Designing a minibinder against dTDP-4-dehydrorhamnose 3,5-epimerase

The target is dTDP-4-dehydrorhamnose 3,5-epimerase from Hyphomicrobiales.

Target sequence: MSLDIVQLADGGADGPALVRRAPFRDGRGQFSRLFAREELAAEGLGFEIVHVNHSATIGKGTIRGFHYQKPPHGEIKLVSCIRGAVLDVAVDIRPGSPRRFRALSAELSAGNATAMLIPDGFAHGFQALTEEVELIYLHSAAYVADAADGYRFDDPAIGFDWPLQPANLSERDRNWPLTGERAR

Starting binder sequence: MRRDDDDDDDEEMRSLLREYGYIGFSDDVDEETLLALLWFAYKNSKDPRFRRLYDRFQRRYRRRR

Predicted starting complex, target first:
């Protein structure tokens, strides 16, 4: 049971990747290996898991993001959808990147058994495509509240066109400064 | 026995999604969301095959209402 790892087009070799699983299914249910460090490491994408988080989201169209942690608390995330579906989005925020503020996206769902590996230097967000969504996050770093930061879902510098009407944004996610308001 | 037009459209969508590295658009989302995703795929790829699929799926869903 092995992972199928594919770099997202136009993200470059150091950009986000898709990690597709091959669940074993039978009449009792399914079994799926979500993480195999040695297989990811073989592709240069291995990391130490420091935190694992589960989230549940209600409301089709709900947006969370775009989130990252400031240096030196940067992290790799592996984002898996285990119920429902999301459009998952990674935004290049690296200073000096020729791809800065370019967004890459993919559908993640329980049905397609696909996760997104998001490197340090990318902000993460998603839109719920179904009424109920459950995600599993594997993090290479601990959460540090003072380092938690973000870009607004509608920031013109990113220019991301969400497929559904934006909904249910948290107060914090509605109020991230726009890029033109940030120093640097 | 011939497949109907809806079966042909489903096959074309799956083939096109596979060509772009996508899976799962049709299985996990409702009709409104599938249309929104086809339009999203068209806007991001500029591939007219997504626009044609959008139009055909839109007609299918209107027939079902």
């Amino acid at each position: 049971m092995s992972l199928d790892i594919v770099q997202l087009a136009d993200g470059g070799a150091d950009g986000p990747a898709l990690v597709r699983r091959a669940p074993f299914r039978d009449g009792r249910g399914q079994f799926s290996r979500l993480f195999a460090r040695e297989e990811l490491a073989a592709e240069g994408l291995g990391f130490e898991i420091v935190h694992v988080n589960h989230s549940a989201t209600i409301g089709k169209g709900t947006i969370r993001g775009f989130h990252y942690q400031k240096p030196p608390h940067g992290e790799i995330k592996l984002v898996s959808c285990i119920r429902g579906a999301v459009l998952d989005v990674a935004v290049d925020i690296r200073p000096g990147s020729p791809r800065r503020f370019r967004a890459l996206s993919a559908e993640l769902s329980a049905g397609n058994a696909t996760a997104m590996l998001i490197p340090d230097g990318f902000a993460h967000g998603f839109q719920a495509l179904t009424e109920e969504v459950e995600l599993i996050y594997l993090h290479s770093a601990a959460y540090v509240a003072d380092a938690a930061d973000g870009y607004r879902f509608d920031d013109p510098a990113i220019g991301f066109d969400w497929p559904l009407q934006p909904a249910n944004l948290s107060e914090r996610d509605r109020n991230w400064p726009l890029t033109g308001e940030r120093a640097r | 026995m011939r497949r109907d037009d809806d079966d042909d459209d489903d096959e074309e969508m799956r083939s096109l999604l596979r060509e772009y590295g996508y899976i799962g658009f049709s299985d996990d989302v409702d009709e409104e969301t599938l249309l929104a995703l086809l339009w999203f795929a068209y806007k991001n790829s500029k591939d007219p095959r997504f626009r044609r699929l959008y139009d055909r799926f839109q007609r299918r869903y209107r027939r079902r209402r």

All structures and outcomes here are computed predictions, not laboratory measurements.

The first design changes binder Leu37 to Ile. This leucine, in the second helix, rests against the target's Leu129 and Pro163. Predicted binding is sharply reduced, and the binder has no reliable placement. Isoleucine is just as hydrophobic but branches closer to the backbone, so shape probably matters here.

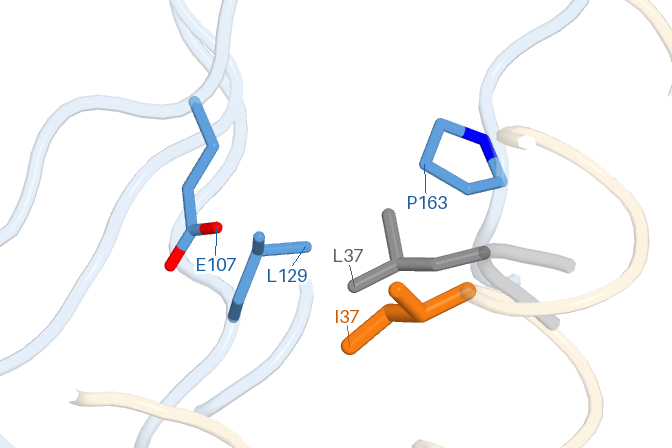
Leu37 to Ile near target Glu107, Leu129 and Pro163, with the old side chain gray, the new one orange and target residues blue. Dashes in these pictures mark polar contacts in a single prediction; the text goes by what most predictions agree on, which may be fewer bonds.

The starting sequence remains the parent, and now takes Ser15 to Arg, Ile23 to Val, Asp28 to Pro and Thr33 to Ala. Ser15 has no lasting contact. Ile23 lies against target Arg20 and Asn112, Asp28 grazes Ser109, Gly111 and Thr130, and Thr33 hydrogen-bonds to Lys60 while touching Leu129 and Leu164. Predicted affinity decreases steeply, leaving no dependable pose. Trimming two contact residues may be responsible, though their effects cannot be separated from the rest.

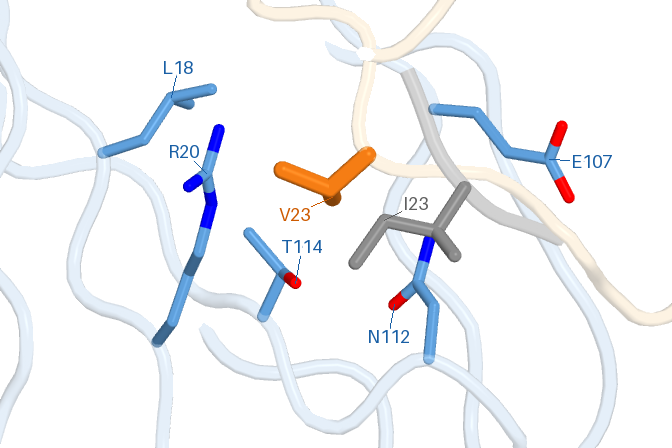
Ile23 to Val, with target Arg20, Asn112 and Thr114.

Next come Tyr22 to Thr, Ile23 to Met, Asp28 to Pro and Leu37 to Met. Tyr22 only brushes target Ser105, while the others sit by Arg20, Thr130 and Leu129, respectively. Predicted binding is greatly reduced, and the arrangement becomes uncertain. Flexible methionines may fit less snugly than branched residues, or proline may distort the loop.

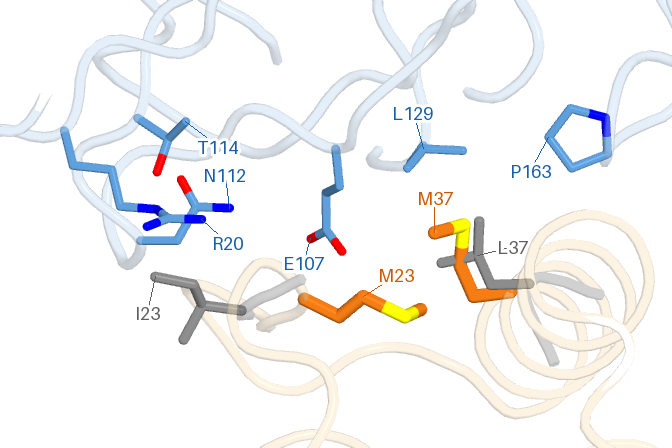
Leu37 to Met and Ile23 to Met, with target Arg20, Asn112, Leu129 and Pro163.

Another design combines Asp30 to Leu, Glu32 to Ile, Ala36 to Gly and Phe40 to Leu. Both acids form salt bridges with target Lys60, Ala36 skims Pro163 and Leu164, and Phe40 nestles against Leu87, Phe160 and Pro163. Predicted affinity decreases markedly, with no credible complex. Plausibly, the lysine misses its charge partners and leucine covers less hydrophobic surface than the ring.

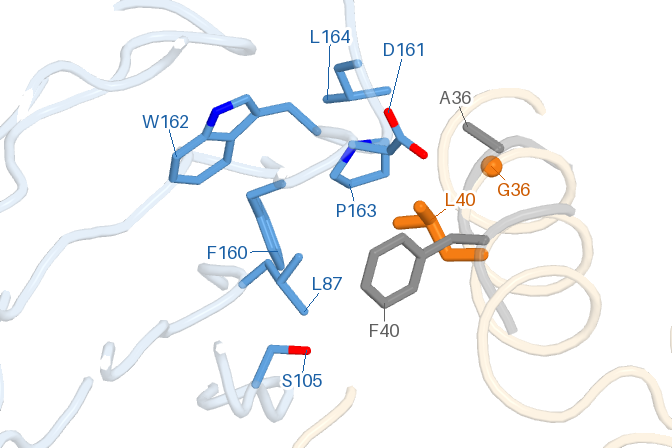
Phe40 to Leu and Ala36 to Gly, overlaid on the earlier pose, with target Leu87, Phe160, Pro163 and Leu164.

Ile23 to Asp, Phe25 to Tyr, Glu32 to Asp and Phe40 to His follow. Phe25 lightly touches target Glu107, and the others contact Arg20, Lys60 and the Phe160 patch, respectively. Predicted binding is reduced, and the pose is unresolved. Making two hydrophobic contact residues polar is a possible cause.

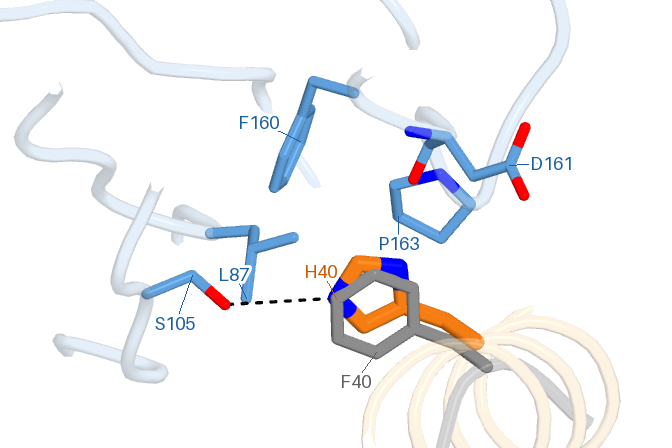
Phe40 to His, with target Leu87, Phe160 and Pro163.

The next design makes Phe25 to Leu, Asp30 to Gly and Ala36 to Val, at positions beside target Glu107, Lys60 and Pro163, respectively. There is a large decrease in predicted affinity, and no trustworthy pose emerges. Glycine cannot keep the salt bridge, and valine may crowd the target.

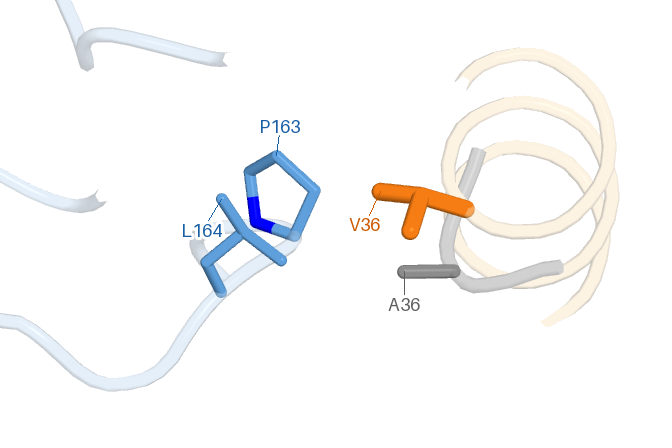
Ala36 to Val, with target Pro163 and Leu164.

Arg2 to Lys alters a binder residue with no persistent target contact. Predicted binding is essentially unchanged, and the parent sequence stays. Lys2 is equally uninvolved, as expected for a conservative swap outside the interface, although Ile23 picks up target Thr114.

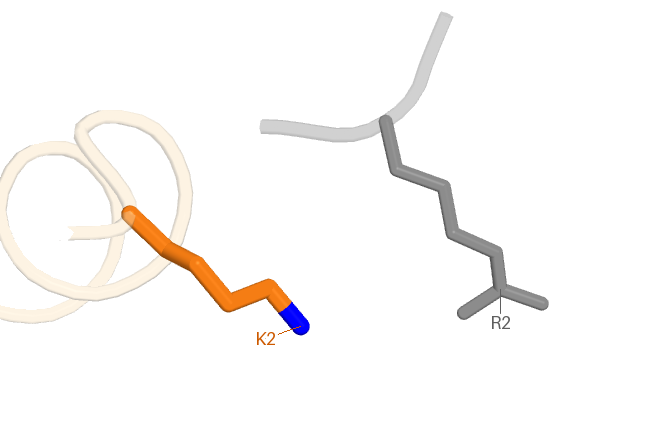
Arg2 to Lys, with the old binder overlaid on the new pose and no target residue close enough to draw.

Ile23 to Val, Asp28 to Arg, Asp30 to Val and Leu37 to Ile are then combined, at positions touching target Arg20, Thr130, Lys60 and Leu129, respectively. Predicted binding is heavily reduced, with no settled placement. Ile37 was enough to do this alone, so little can be concluded about its companions.

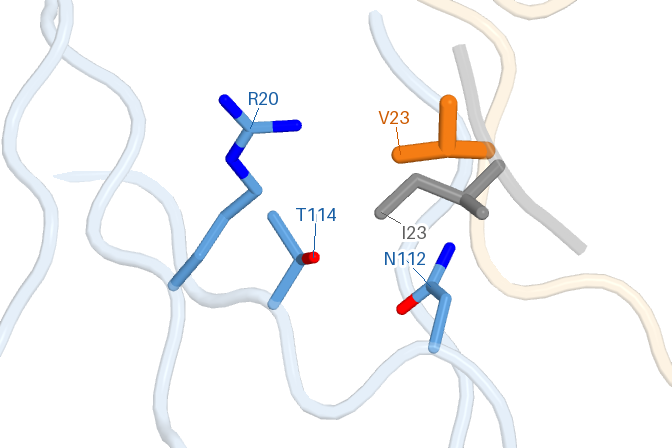
Ile23 to Val, overlaid on the earlier pose, with target Arg20, Asn112 and Thr114.

Thr33 to Ser changes the helix residue that hydrogen-bonds to target Lys60 and leans on Leu129 and Leu164. Predicted affinity decreases sharply, and the pose is no longer well defined. Serine keeps the hydroxyl, which suggests that threonine's methyl group matters for fitting against the leucines.

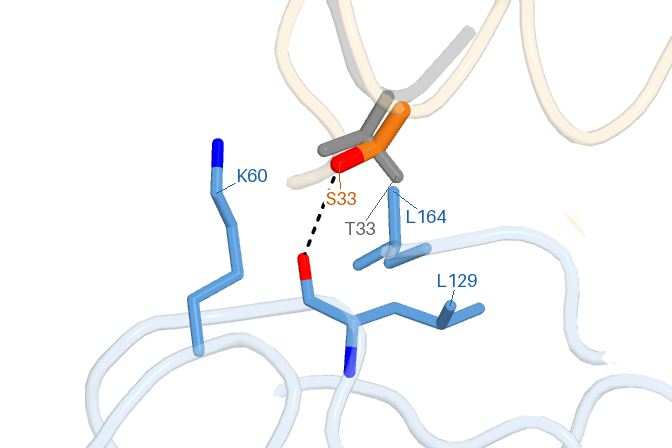
Thr33 to Ser, with target Lys60, Leu129 and Leu164.

The following design carries Asp5 to Glu, Asp7 to Glu, Asp28 to Ser and Ala41 to His. Of these residues, only Asp28 reaches the target, faintly, at Ser109, Gly111 and Thr130. Predicted binding is improved, and this becomes the parent sequence. Ser28 grazes target Gly84, Ala85 and Thr130, His41 just reaches Glu107, and the glutamates make no steady contact. Removing a charge from the loop or adding a partner for Glu107 could help, but neither is isolated. Binder Thr33 loses its hydrogen bond to Lys60, so that bond appears dispensable.

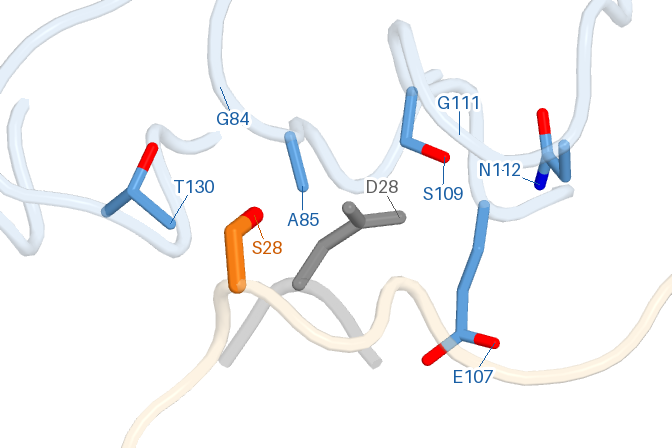
Asp28 to Ser, with target Gly84, Ala85, Ser109, Gly111 and Thr130.

This parent receives Ser15 to Arg, Asp27 to Ser and Val29 to Leu. The first two have no stable contacts, while Val29 skims target Ala85, Leu129 and Thr130. Predicted binding is about unchanged, so none is kept. Leu29 settles against Leu129, apparently to little benefit, and the other two remain unengaged.

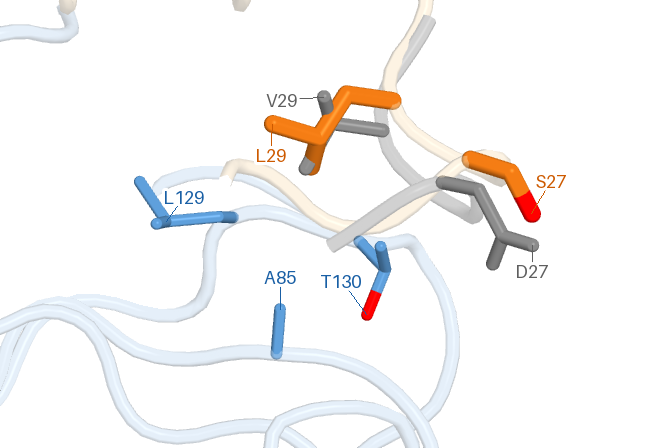
Val29 to Leu and Asp27 to Ser, with target Ala85, Leu129 and Thr130.

Tyr20 to His changes a residue in the binder's first helix that has no regular target partner. This leaves predicted binding effectively unchanged and is not retained. The histidine finds no partner either, which probably explains the indifference.

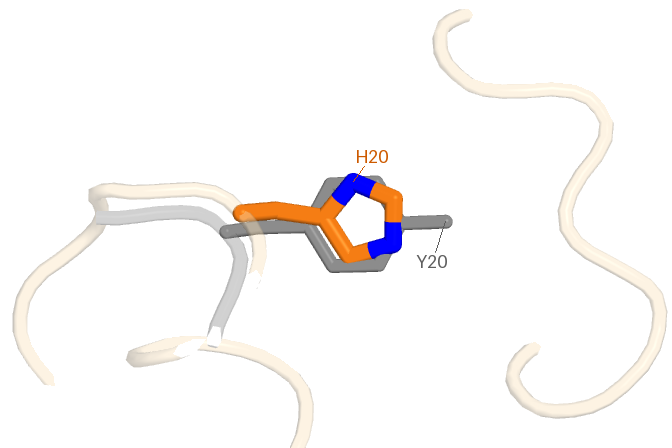
Tyr20 to His, with no target residue near enough to show.

Ile23 to Ser, Thr33 to Ala and Phe40 to Ser come next. In this parent, Ile23 meets target Leu18, Arg20, Asn112 and Thr114, Thr33 meets Leu129 and Leu164, and Phe40 covers Leu87, Phe160 and Pro163. Predicted affinity decreases drastically, and the binder cannot be placed with confidence. The likely reason is lost packing across the interface.

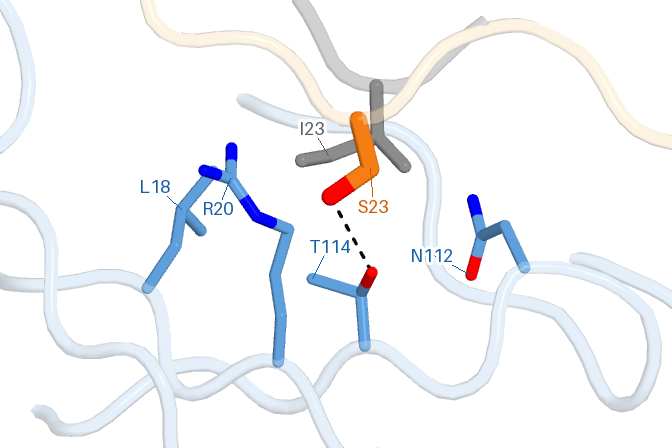
Ile23 to Ser, with target Leu18, Arg20, Asn112 and Thr114.

Val29 to Leu is then made alone, replacing the valine that brushes target Ala85, Leu129 and Thr130. Predicted binding is practically unchanged, and the parent stands. Leucine again lies against Leu129, so this loop position seems to accept either hydrophobic residue.

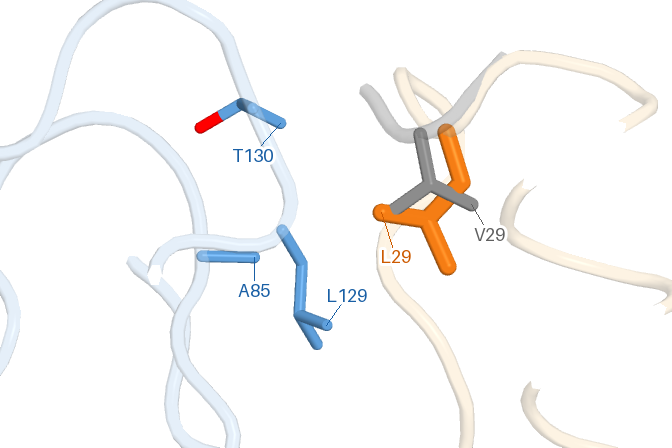
Val29 to Leu, with target Ala85, Leu129 and Thr130.

Ala36 to Ile replaces the methyl group in glancing contact with target Pro163 and Leu164. Predicted binding is severely reduced, without a convincing pose. As the valine design also suggested, the helix probably passes too close to the target here for a branched side chain.

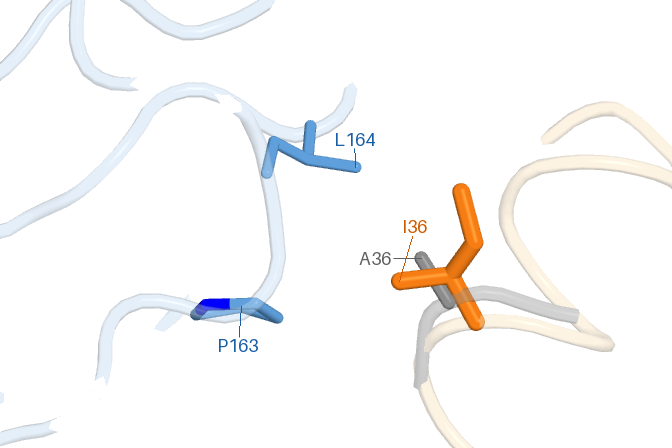
Ala36 to Ile, with target Pro163 and Leu164.

A further design joins Leu17 to Ala, Val29 to Leu and Ala36 to Gly. Leu17 has no consistent contact, while Val29 and Ala36 lightly touch the target around Leu129 and Pro163, respectively. Predicted affinity increases, and all three enter the parent sequence. Ala17 stays unengaged, Leu29 meets Leu129, and Gly36 grazes Pro163. Binder Glu32 now lies against target Leu164, Thr33 hydrogen-bonds to the Leu129 backbone, and Phe40 reaches Asp161. Glycine may let the helix sit closer, in which case its earlier design suffered from the accompanying substitutions. Leu29 alone was neutral, but Ala17 could also contribute.

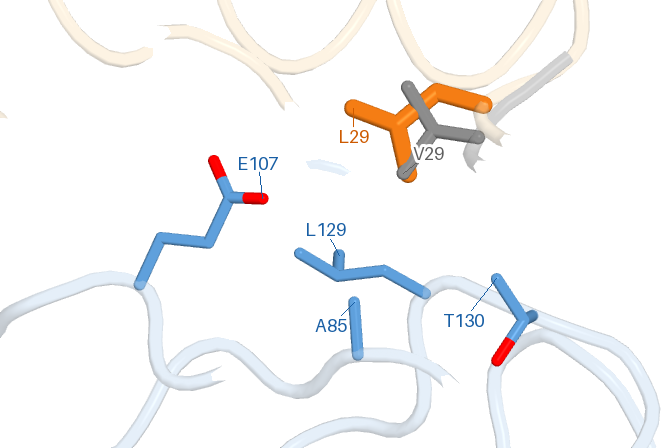
Val29 to Leu, with target Ala85, Glu107, Leu129 and Thr130.

On that parent come Ser28 to Pro, Leu37 to Gly and Phe40 to Leu. Ser28 brushes target Thr130, Leu37 contacts Leu129 and Pro163, and Phe40 spans Leu87, Phe160, Asp161 and Pro163. Predicted affinity decreases greatly, and no reliable pose remains. Shrinking both hydrophobic residues probably hollows out the interface, and proline may add strain.

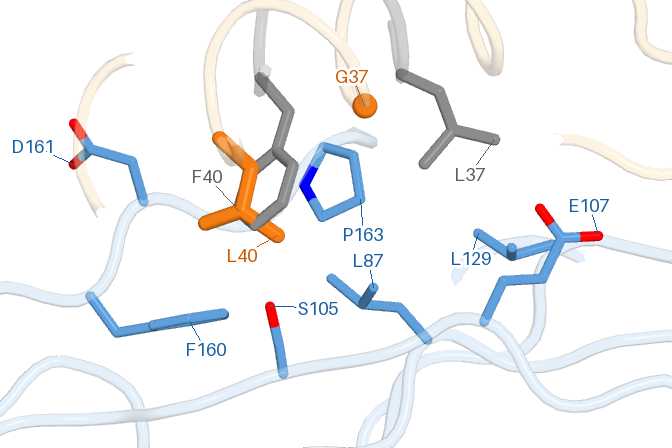
Phe40 to Leu and Leu37 to Gly, with target Leu87, Leu129, Phe160 and Pro163.

Tyr22 to Ile changes a loop residue that has no steady target contact in the current parent. Predicted binding is greatly improved, and the substitution is kept. Ile22 rests against target Glu107, while binder Ile23 gains a backbone hydrogen bond to Glu107 and packing against Glu107 and Ser109. Isoleucine favors an extended backbone, so it may help lay the loop along this target strand.

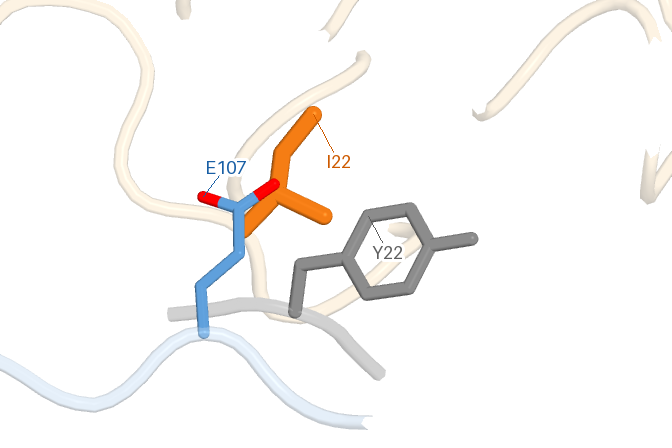
Tyr22 to Ile, with target Glu107.

This design is the best overall, with a confidently modelled interface and predicted binding greatly improved over the start. It carries Glu5, Glu7, Ala17, Ile22, Ser28, Leu29, Gly36 and His41.

Final binder sequence: MRRDEDEDDDEEMRSLAREYGIIGFSDSLDEETLLGLLWFHYKNSKDPRFRRLYDRFQRRYRRRR

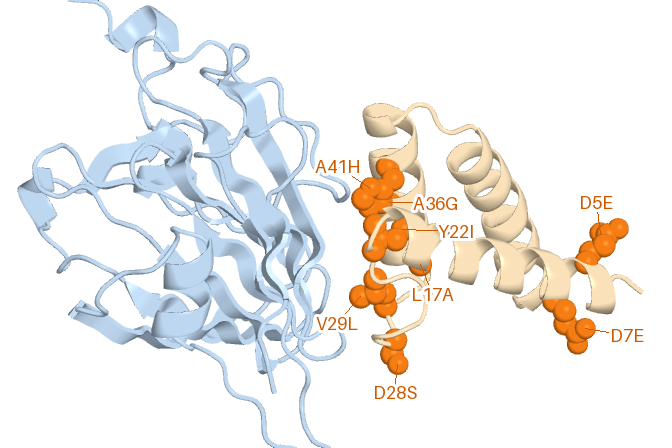
The final complex, with the target pale blue, the binder pale orange and side chains that differ from the start as orange spheres.

The predictions favor a closely fitted helix over the target's hydrophobic patch. Binder Thr33 sits against Leu129 and Leu164, Leu37 against Glu107, Leu129 and Pro163, and Phe40 against Leu87, Phe160 and Pro163. Position 36 is best kept to glycine or alanine. Beside the helix, the predictions favor isoleucine at binder positions 22 and 23, along the target strand bearing Glu107 and Ser109.

Polar contacts surround this core in the final model. Binder Asp30 and Glu32 pair with target Lys60, and Lys43 with Asp161. Binder His41 hydrogen-bonds to Glu107, and Asp27 to Ser109 and the Gly111 backbone.

The clearest things to avoid, each predicted to be costly alone, are serine at binder position 33 and isoleucine at 36 or 37. The predictions also lean against replacing Ile23 or Phe40, removing the acids beside target Lys60, or putting proline at position 28, though those substitutions were only tried in combination.